# Side-chain replacements in a minibinder against a Knr4/Smi1-like protein

The target is a Knr4/Smi1-like domain-containing protein from Bacillota.

Target sequence: MLNVDDIRERYNQLYPEDGVMENTLERIEDILQLKLPTDFRNIAKFYSGGLLGGISCFAFTHEHITPNIVDETLRLRTSINLPSNFVVLAEPPNSLIIMDTQNPPSIIWCDATDTKRISTMTFISPPTLWETFFDFFTKLVEDEEEEQLEE

Starting binder: SLYEEGKAIIASLGLTVDELKELMKIIRKMIKFAKKKHEKAEDDGDDDELEKYKSLFLFLKRTLQIVHNVKFELEDGGKSKREMYLERQAQ

Co-folded model of the target and the binder:
């Protein structure tokens, strides 16, 4: 099993590190009124969103860079009644990737037609799940490594 | 936003999916160049070069993200990104 330091090194072989400061993470938690998982905080030290493995996560910040996880989470809390324990990570075409900060599986990738079903977990199309943000991020790194080898 | 403006500009170029794929390869090469320059600046303790190349690779990573999103919207053909992901995993 890889640890965070191993995946950090693998990430840095692909892209320059671009993390956020601890006070940025604290501000995100304050605005969204939730606690970010420990593995997310550890990865945020070197990855603050962007394209990886074909997925484009929103910026891990609360200001200046748009789109970002704060603005998009607040938007979906209003538009689809997204429960307050979720953070919106990405909105790939016709789908949504969210992180449940309280309960595993932490990462849920569902189709857009199911977004109003998140609060009850009554998906029509089975979502793609990862137990942790670390598992999700590791998969993104693996996919990016494979893609860049084919170049 | 600057993101949406950049997306509209790139979309207006009328590039094909293949041309956008080639553009992404070029941008990734530029990112690797900037990364190497940033690493050298760290080794040399050159703070001005460090900030310069950090700004450059952040801009390039942002541009890569935009180009990817334009490319994906053209090649989608009605499939979601998740459908395409699941098909790839099945192989």
């Amino acid at each position: 099993m890889l640890n965070v330091d191993d995946i950090r090194e693998r990430y840095n072989q692909l892209y320059p590190e671009d993390g956020v400061m601890e006070n940025t993470l604290e501000r995100i938690e304050d605005i969204l009124q939730l606690k970010l998982p420990t593995d997310f905080r550890n990865i945020a030290k070197f990855y603050s969103g962007g394209l990886l493995g074909g997925i484009s996560c929103f910026a891990f910040t609360h200001e200046h860079i748009t789109p970002n996880i704060v603005d998009e989470t607040l938007r979906l809390r209003t538009s689809i009644n997204l429960p307050s324990n979720f953070v919106v990570l990405a909105e790939p075409p016709n789908s949504l990737i969210i992180m449940d900060t309280q309960n595993p599986p932490s990462i849920i990738w569902c189709d857009a037609t199911d977004t109003k079903r998140i609060s009850t977990m009554t998906f029509i199309s089975p979502p793609t799940l990862w137990e942790t943000f670390f598992d999700f991020f590791t998969k993104l790194v693996e996919d990016e490594e494979e893609e860049q080898l084919e170049e | 936003s600057l993101y949406e403006e950049g997306k509209a500009i790139i979309a207006s170029l009328g590039l094909t999916v293949d041309e956008l794929k080639e553009l992404m390869k070029i941008i990734r090469k530029m990112i690797k160049f900037a990364k190497k320059k940033h690493e050298k600046a760290e080794d040399d303790g050159d703070d001005d070069e460090l900030e310069k190349y950090k700004s450059l690779f952040l801009f390039l990573k942002r541009t890569l993200q935009i180009v990817h999103n334009v490319k994906f919207e053209l090649e989608d053909g009605g499939k979601s990104k998740r459908e395409m992901y699941l098909e790839r995993q099945a192989q």

All structures and binding changes here are computational predictions, not measurements.

## Trial 1: Asp76Ala and Tyr85Arg

The template, meaning the best design so far, is initially the starting binder. Its Asp76, in helix 3, grazes target Asn94, while Tyr85, in helix 4, rests against target Trp109, Trp130 and Lys139. With Asp76Ala and Tyr85Arg, the variant is predicted to bind about as strongly as the template, which stays unchanged.

Ala76 meets target Pro93, and Arg85 finds no lasting partner. Binder His68 and Asn69 gain hydrogen bonds, which may offset the lost aromatic packing.

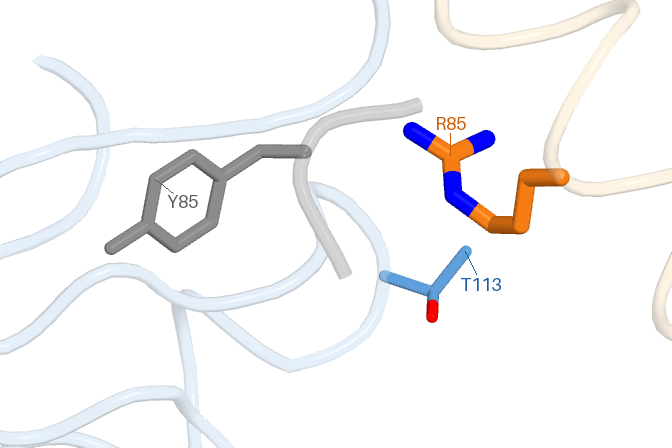
Tyr85Arg near target Thr113, with the old binder overlaid on the new pose, the old side chain gray, the new one orange and the target blue. Dashes in these pictures mark polar contacts in a single prediction; only those that persist from model to model count as bonds in the text.

## Trial 2: Lys81Gln

Binder Lys81, in helix 4, touches target Ile55, Pro92 and Trp109 and hydrogen-bonds to the Gly54 backbone. Its own backbone bonds to that of target Pro93. Carrying Lys81Gln, the binder forms a weaker predicted interaction than the template.

Gln81 keeps the Gly54 bond and lies against both prolines, but loses Ile55, Trp109 and the backbone pairing with Pro93. Any of these losses could contribute.

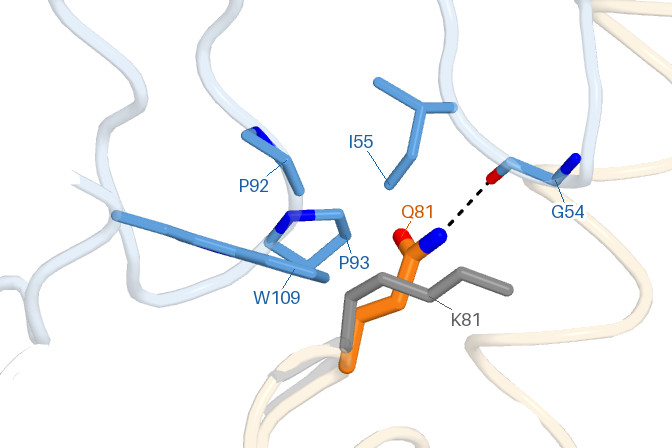
Lys81Gln with target Gly54, Ile55, Pro92, Pro93 and Trp109.

## Trial 3: Ser1Tyr and Arg82His

The binder's N-terminal Ser1 only brushes target Thr66. Arg82, in helix 4, forms a salt bridge with target Asp111, contacts Trp109 and Cys110, and hydrogen-bonds to Thr128 and the Pro126 backbone. With both replacements, predicted binding is impaired relative to the template.

Tyr1 makes no lasting contact. His82 still hydrogen-bonds to target Asp111 and Thr128, but the salt bridge is gone. A shorter, mostly neutral side chain probably suits this acidic spot less well.

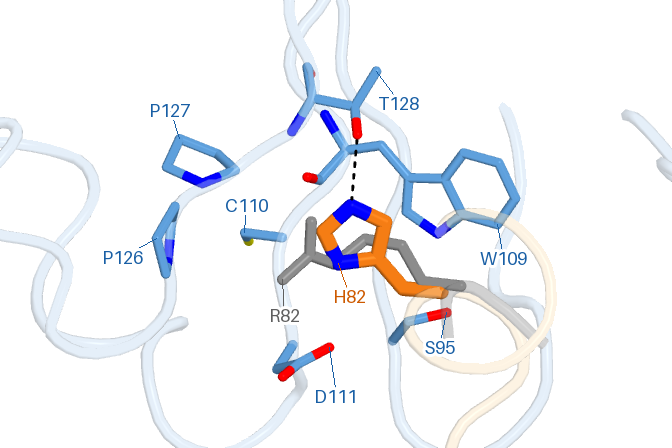
Arg82His with target Trp109, Asp111, Pro127 and Thr128.

## Trial 4: Ser1Thr and Leu64Val

Binder Ser1 grazes target Thr66, and Leu64, in helix 3, sits against target Tyr15 and Leu51. Modeling suggests that the binder loses affinity upon Ser1Thr and Leu64Val.

Thr1 remains peripheral, while Val64 reaches Leu51 but not Tyr15. Reduced hydrophobic contact or valine's poorer fit to a helix may be responsible, although neither replacement is tested alone.

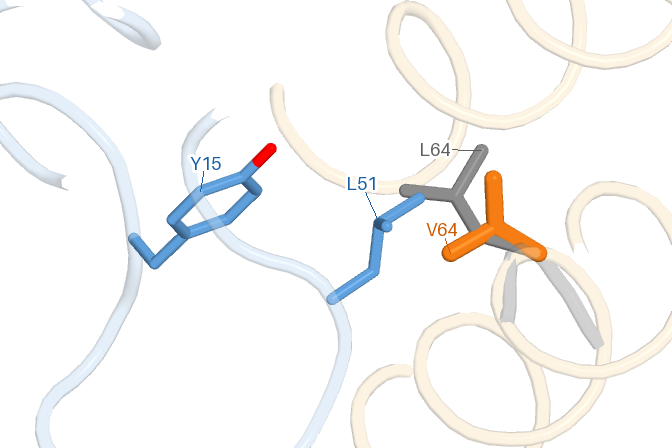
Leu64Val with target Tyr15 and Leu51.

## Trial 5: Lys32Tyr and Arg82Val

Binder Lys32, in helix 2, hydrogen-bonds to target Gln148, and Arg82 holds its network around target Asp111. The doubly replaced variant is predicted to bind far less strongly than the template.

The pose shifts, leaving Tyr32 without a stable partner and Val82 with only glancing contacts. Valine can supply neither arginine's charge nor its side-chain hydrogen bonds, so the binder has plausibly lost an anchor, though position 32 may also contribute.

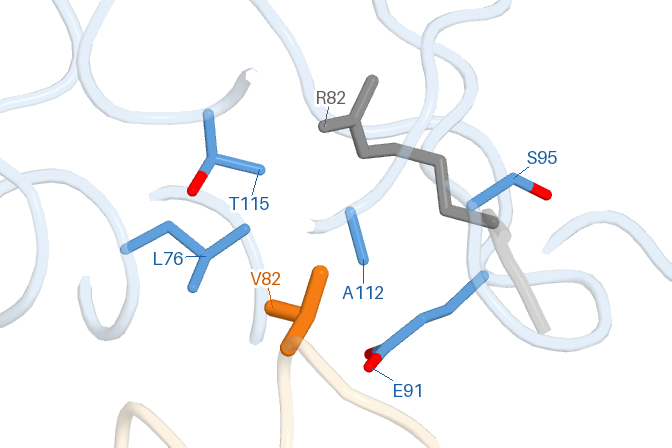
Arg82Val near target Leu76, Glu91, Ala112 and Thr115, with the old binder overlaid on the new pose.

## Trial 6: Lys35His and Lys81Met

Binder Lys35, in helix 2, lies against target Asn12, Tyr15 and Pro16 and bonds to the Asn12 backbone. Lys81 bonds to the backbone at target Gly54 and Pro93. With both replaced, the modeled interaction is weaker than the template's.

His35 preserves most of the lysine's contacts. Met81 touches target Pro92 and Pro93 but makes neither hydrogen bond, which suggests that position 81 is the more costly change.

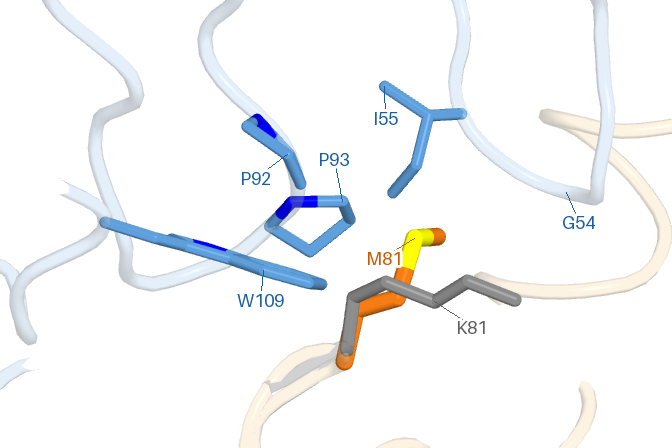
Lys81Met with target Gly54, Pro92, Pro93 and Trp109.

## Trial 7: Lys81Ala

This replacement cuts binder Lys81, which reaches target Gly54, Ile55 and Trp109, down to a methyl side chain. Carrying Lys81Ala, the binder is improved in predicted binding and becomes the template.

Ala81 nestles against target Pro92 and Pro93 and keeps the backbone bond to Pro93 that glutamine and methionine lose. Binder His68, Asn69 and Ser80 gain hydrogen bonds to target Gly54, Ser56 and Asp111, respectively, although Arg82 loses its bond to Thr128. A small residue seems to let the surrounding surface seat better.

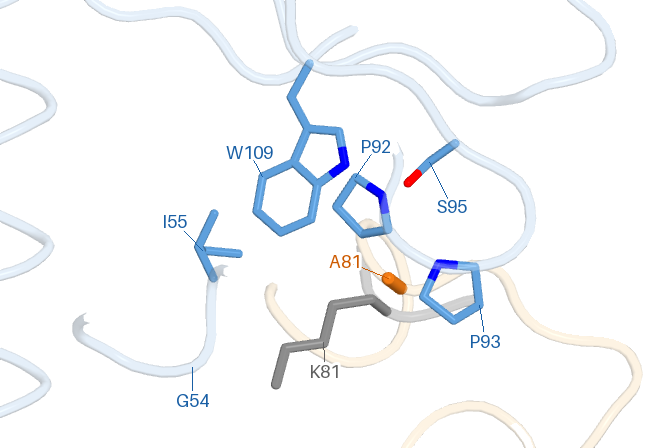
Lys81Ala with target Gly54, Pro92, Pro93 and Trp109.

## Trial 8: Lys35Ile and Gln65Met

Binder Lys35 engages target Asn12, Tyr15 and Pro16, while Gln65, in helix 3, hydrogen-bonds to target Ser56 and the Cys57 backbone. Modeling suggests a large loss of affinity when both are replaced.

Ile35 touches only target Pro16, and Met65 leans on target Leu51 and Ser56. The hydrogen bonds at both positions disappear, as does the one from binder Asn69. Nonpolar contact apparently cannot substitute for them, but the two effects are not separated.

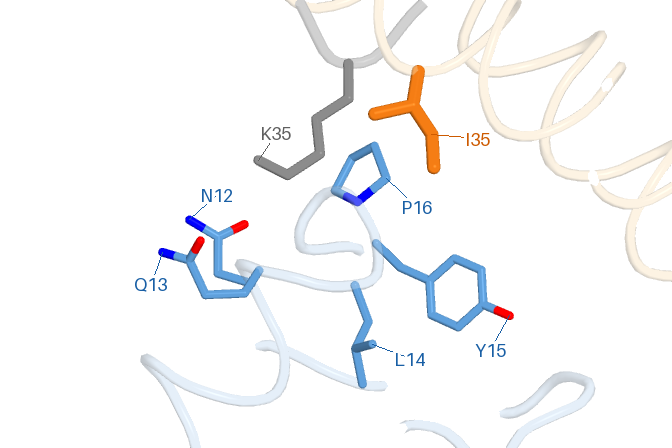
Lys35Ile with target Asn12 through Pro16.

## Trial 9: Leu64His and Gln89Arg

Binder Leu64 now touches target Leu51, and Gln89, in helix 4, hydrogen-bonds to target Lys139. Carrying both replacements, the binder forms a predicted interaction that roughly matches the template's, and neither is kept.

His64 maintains the Leu51 contact, while Arg89 trades the hydrogen bond for a positive charge beside Lys139. That looks unfavorable, and the contacts do not clearly explain why it is tolerated.

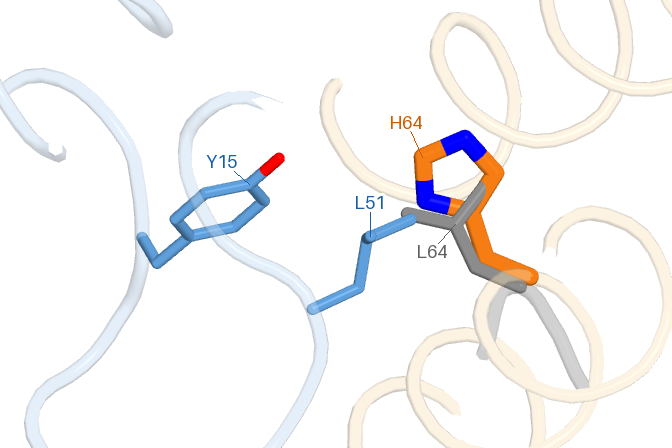
Leu64His with target Tyr15 and Leu51.

## Trial 10: Lys54Phe and Asn69Asp

Both positions lie in binder helix 3, where Lys54 has no regular partner and Asn69 hydrogen-bonds to target Ser56. With Lys54Phe and Asn69Asp, predicted binding improves, and both enter the template.

Phe54 settles against target Pro16 and Asp18, binder Phe57 gains contact with target Tyr15 and Asp18, and Asp69 keeps the Ser56 bond. Broader aromatic coverage of this target loop is a plausible explanation, but the gain belongs to the pair.

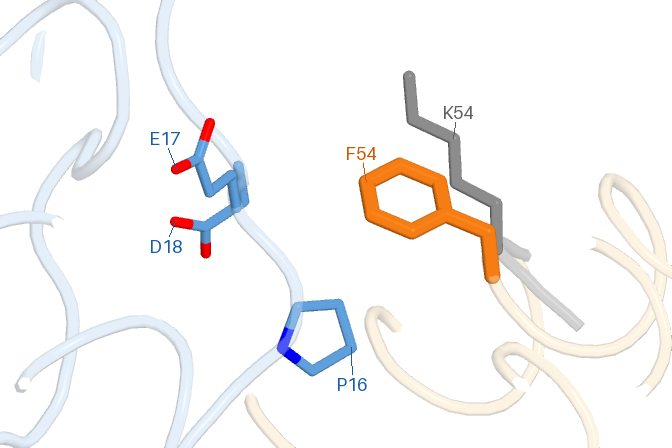
Lys54Phe with target Pro16, Glu17 and Asp18.

## Trial 11: Ala81Leu and Arg88Asn

In binder helix 4, Ala81 fits against target Pro92 and Pro93, whereas Arg88 has no persistent contact. Modeling suggests that the binder loses a great deal of affinity upon these replacements.

Leu81 reaches target Pro92 and Trp109 but gives up the Pro93 backbone bond, and binder Ser80 loses target Asn94 and Asp111. Asn88 stays unengaged. Leucine's bulk probably disturbs the local fit: every weaker variant at position 81 lacks that backbone bond.

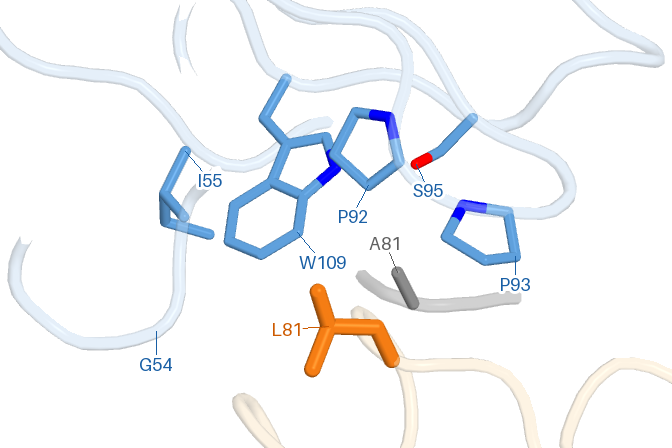
Ala81Leu with target Pro92, Pro93 and Trp109.

## Trial 12: Arg28Val and Asp76Asn

Binder Arg28, in helix 2, forms salt bridges with target Glu144, Glu147 and Glu151, and Asp76 now hydrogen-bonds to target Asn94. The variant with both replacements is expected to bind less strongly than the template.

Val28 touches target Tyr15 instead of the glutamates, and Asn76 holds no contact. Removing a positive charge from an acidic cluster is a likely cost, possibly compounded by the missing Asn94 bond.

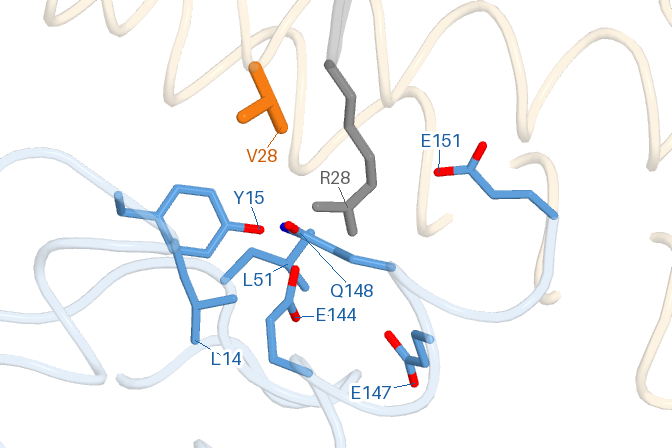
Arg28Val with target Tyr15, Glu144, Glu147 and Glu151.

## Trial 13: Glu83Gln

Binder Glu83, in helix 4, places its negative charge near target Asp111. Carrying Glu83Gln, the binder has a computed interaction about equal to the template's, so Glu83 stays.

Gln83 removes the like-charge pairing but only skims Asp111. The repulsion may be mild to begin with, and no new bond takes its place.

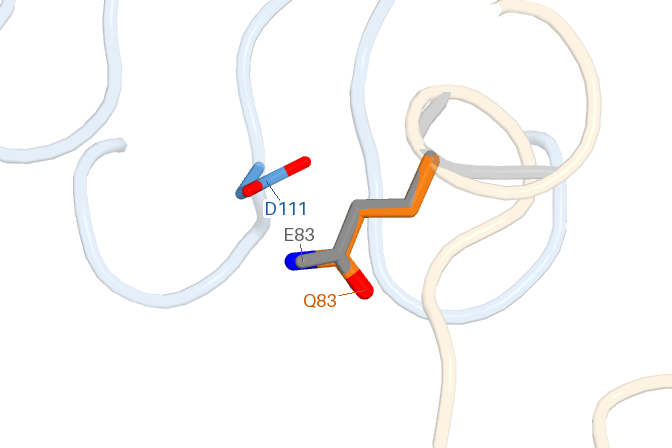
Glu83Gln with target Asp111.

## Trial 14: Phe57Ile and Arg82Asp

Binder Phe57, in helix 3, covers target Tyr15, Pro16 and Asp18. Arg82 pairs with target Asp111 amid Trp109, Cys110 and Pro126 through Thr128. With both replaced, predicted binding is severely impaired.

The binder moves, and Ile57 retains only Pro16. Asp82 ends up at another patch, bonding with target Arg75 and Ser79. Repulsion from Asp111 could drive the shift, with the lost aromatic ring adding to the damage. A new salt bridge evidently need not mean a better interface.

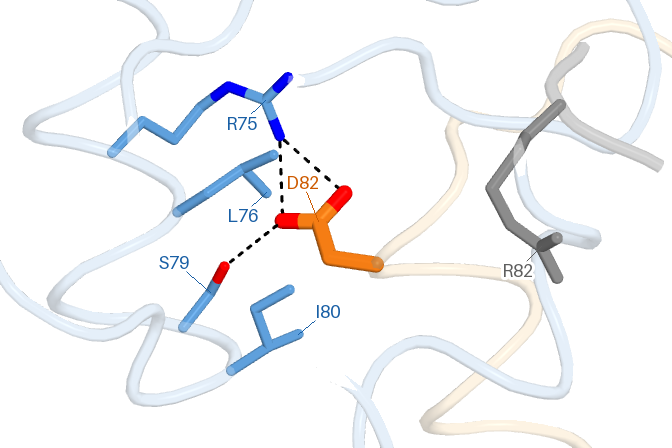
Arg82Asp near target Arg75, Leu76, Ser79 and Ile80, with the old binder overlaid on the new pose.

## Trial 15: Phe54Tyr and Ser80Gln

Binder Phe54 rests on target Pro16 and Asp18. Ser80, in the loop before helix 4, touches target Asn94 and hydrogen-bonds to Asp111. Modeling suggests that affinity falls with these two replacements.

Tyr54 keeps Pro16 and bonds to the backbone of target Glu17, while Gln80 loses both of serine's contacts. Glutamine may be too long for this spot, though this trial alone cannot assign the loss.

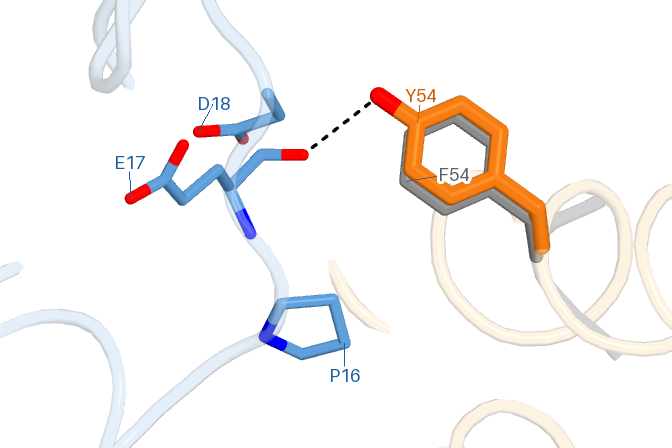
Phe54Tyr with target Pro16, Glu17 and Asp18.

## Trial 16: Phe54Tyr

Here binder Phe54, against target Pro16 and Asp18, is replaced on its own. The variant is predicted to bind about as strongly as the template, which keeps Phe54.

Tyr54 exchanges that packing for a hydrogen bond to the backbone of target Glu17, apparently an even trade. This points to Ser80Gln as the likely liability in trial 15.

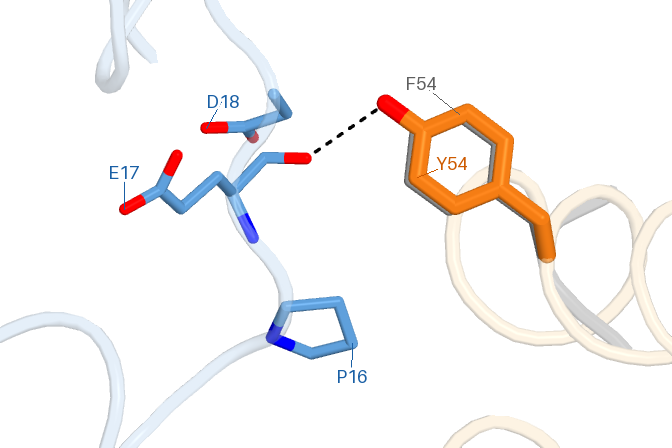
Phe54Tyr beside target Pro16, Glu17 and Asp18.

## What the target wants from a binder

The best design of the series carries Lys54Phe, Asn69Asp and Lys81Ala. Its predicted binding is far better than the starting binder's, and its interface is modeled with confidence.

Final binder: SLYEEGKAIIASLGLTVDELKELMKIIRKMIKFAKKKHEKAEDDGDDDELEKYFSLFLFLKRTLQIVHDVKFELEDGGKSAREMYLERQAQ

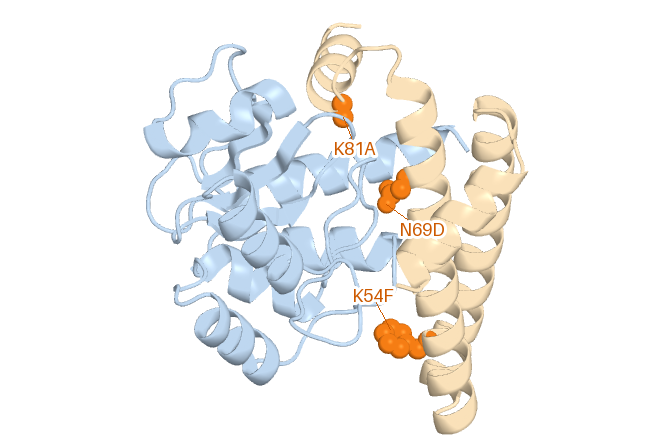
The final complex, with the target pale blue, the binder pale orange and side chains that differ from the start as orange spheres.

The predictions favor a close fit at the start of binder helix 4: serine at 80 to bond with target Asp111, alanine at 81 to preserve the backbone pairing with target Pro93, and arginine at 82 to form a salt bridge with Asp111 while lying against target Trp109.

Elsewhere, the evidence comes mostly from paired replacements. It favors aromatic residues at binder 54 and 57 over the target's Tyr15 to Asp18 loop, with Lys35 alongside, and Arg28 facing the target's glutamate cluster. Hydrogen-bonding side chains at binder 65 and 69 suit target Ser56, and leucine or histidine at 64 suits target Leu51. Binder positions 83, 85 and 89 appear more tolerant.

The predictions argue against removing or reversing the charge at binder 82, putting glutamine, methionine or leucine at 81, and lengthening Ser80 to glutamine. They also disfavor the variants that trade polar contacts at 28, 35 and 65 for purely nonpolar side chains.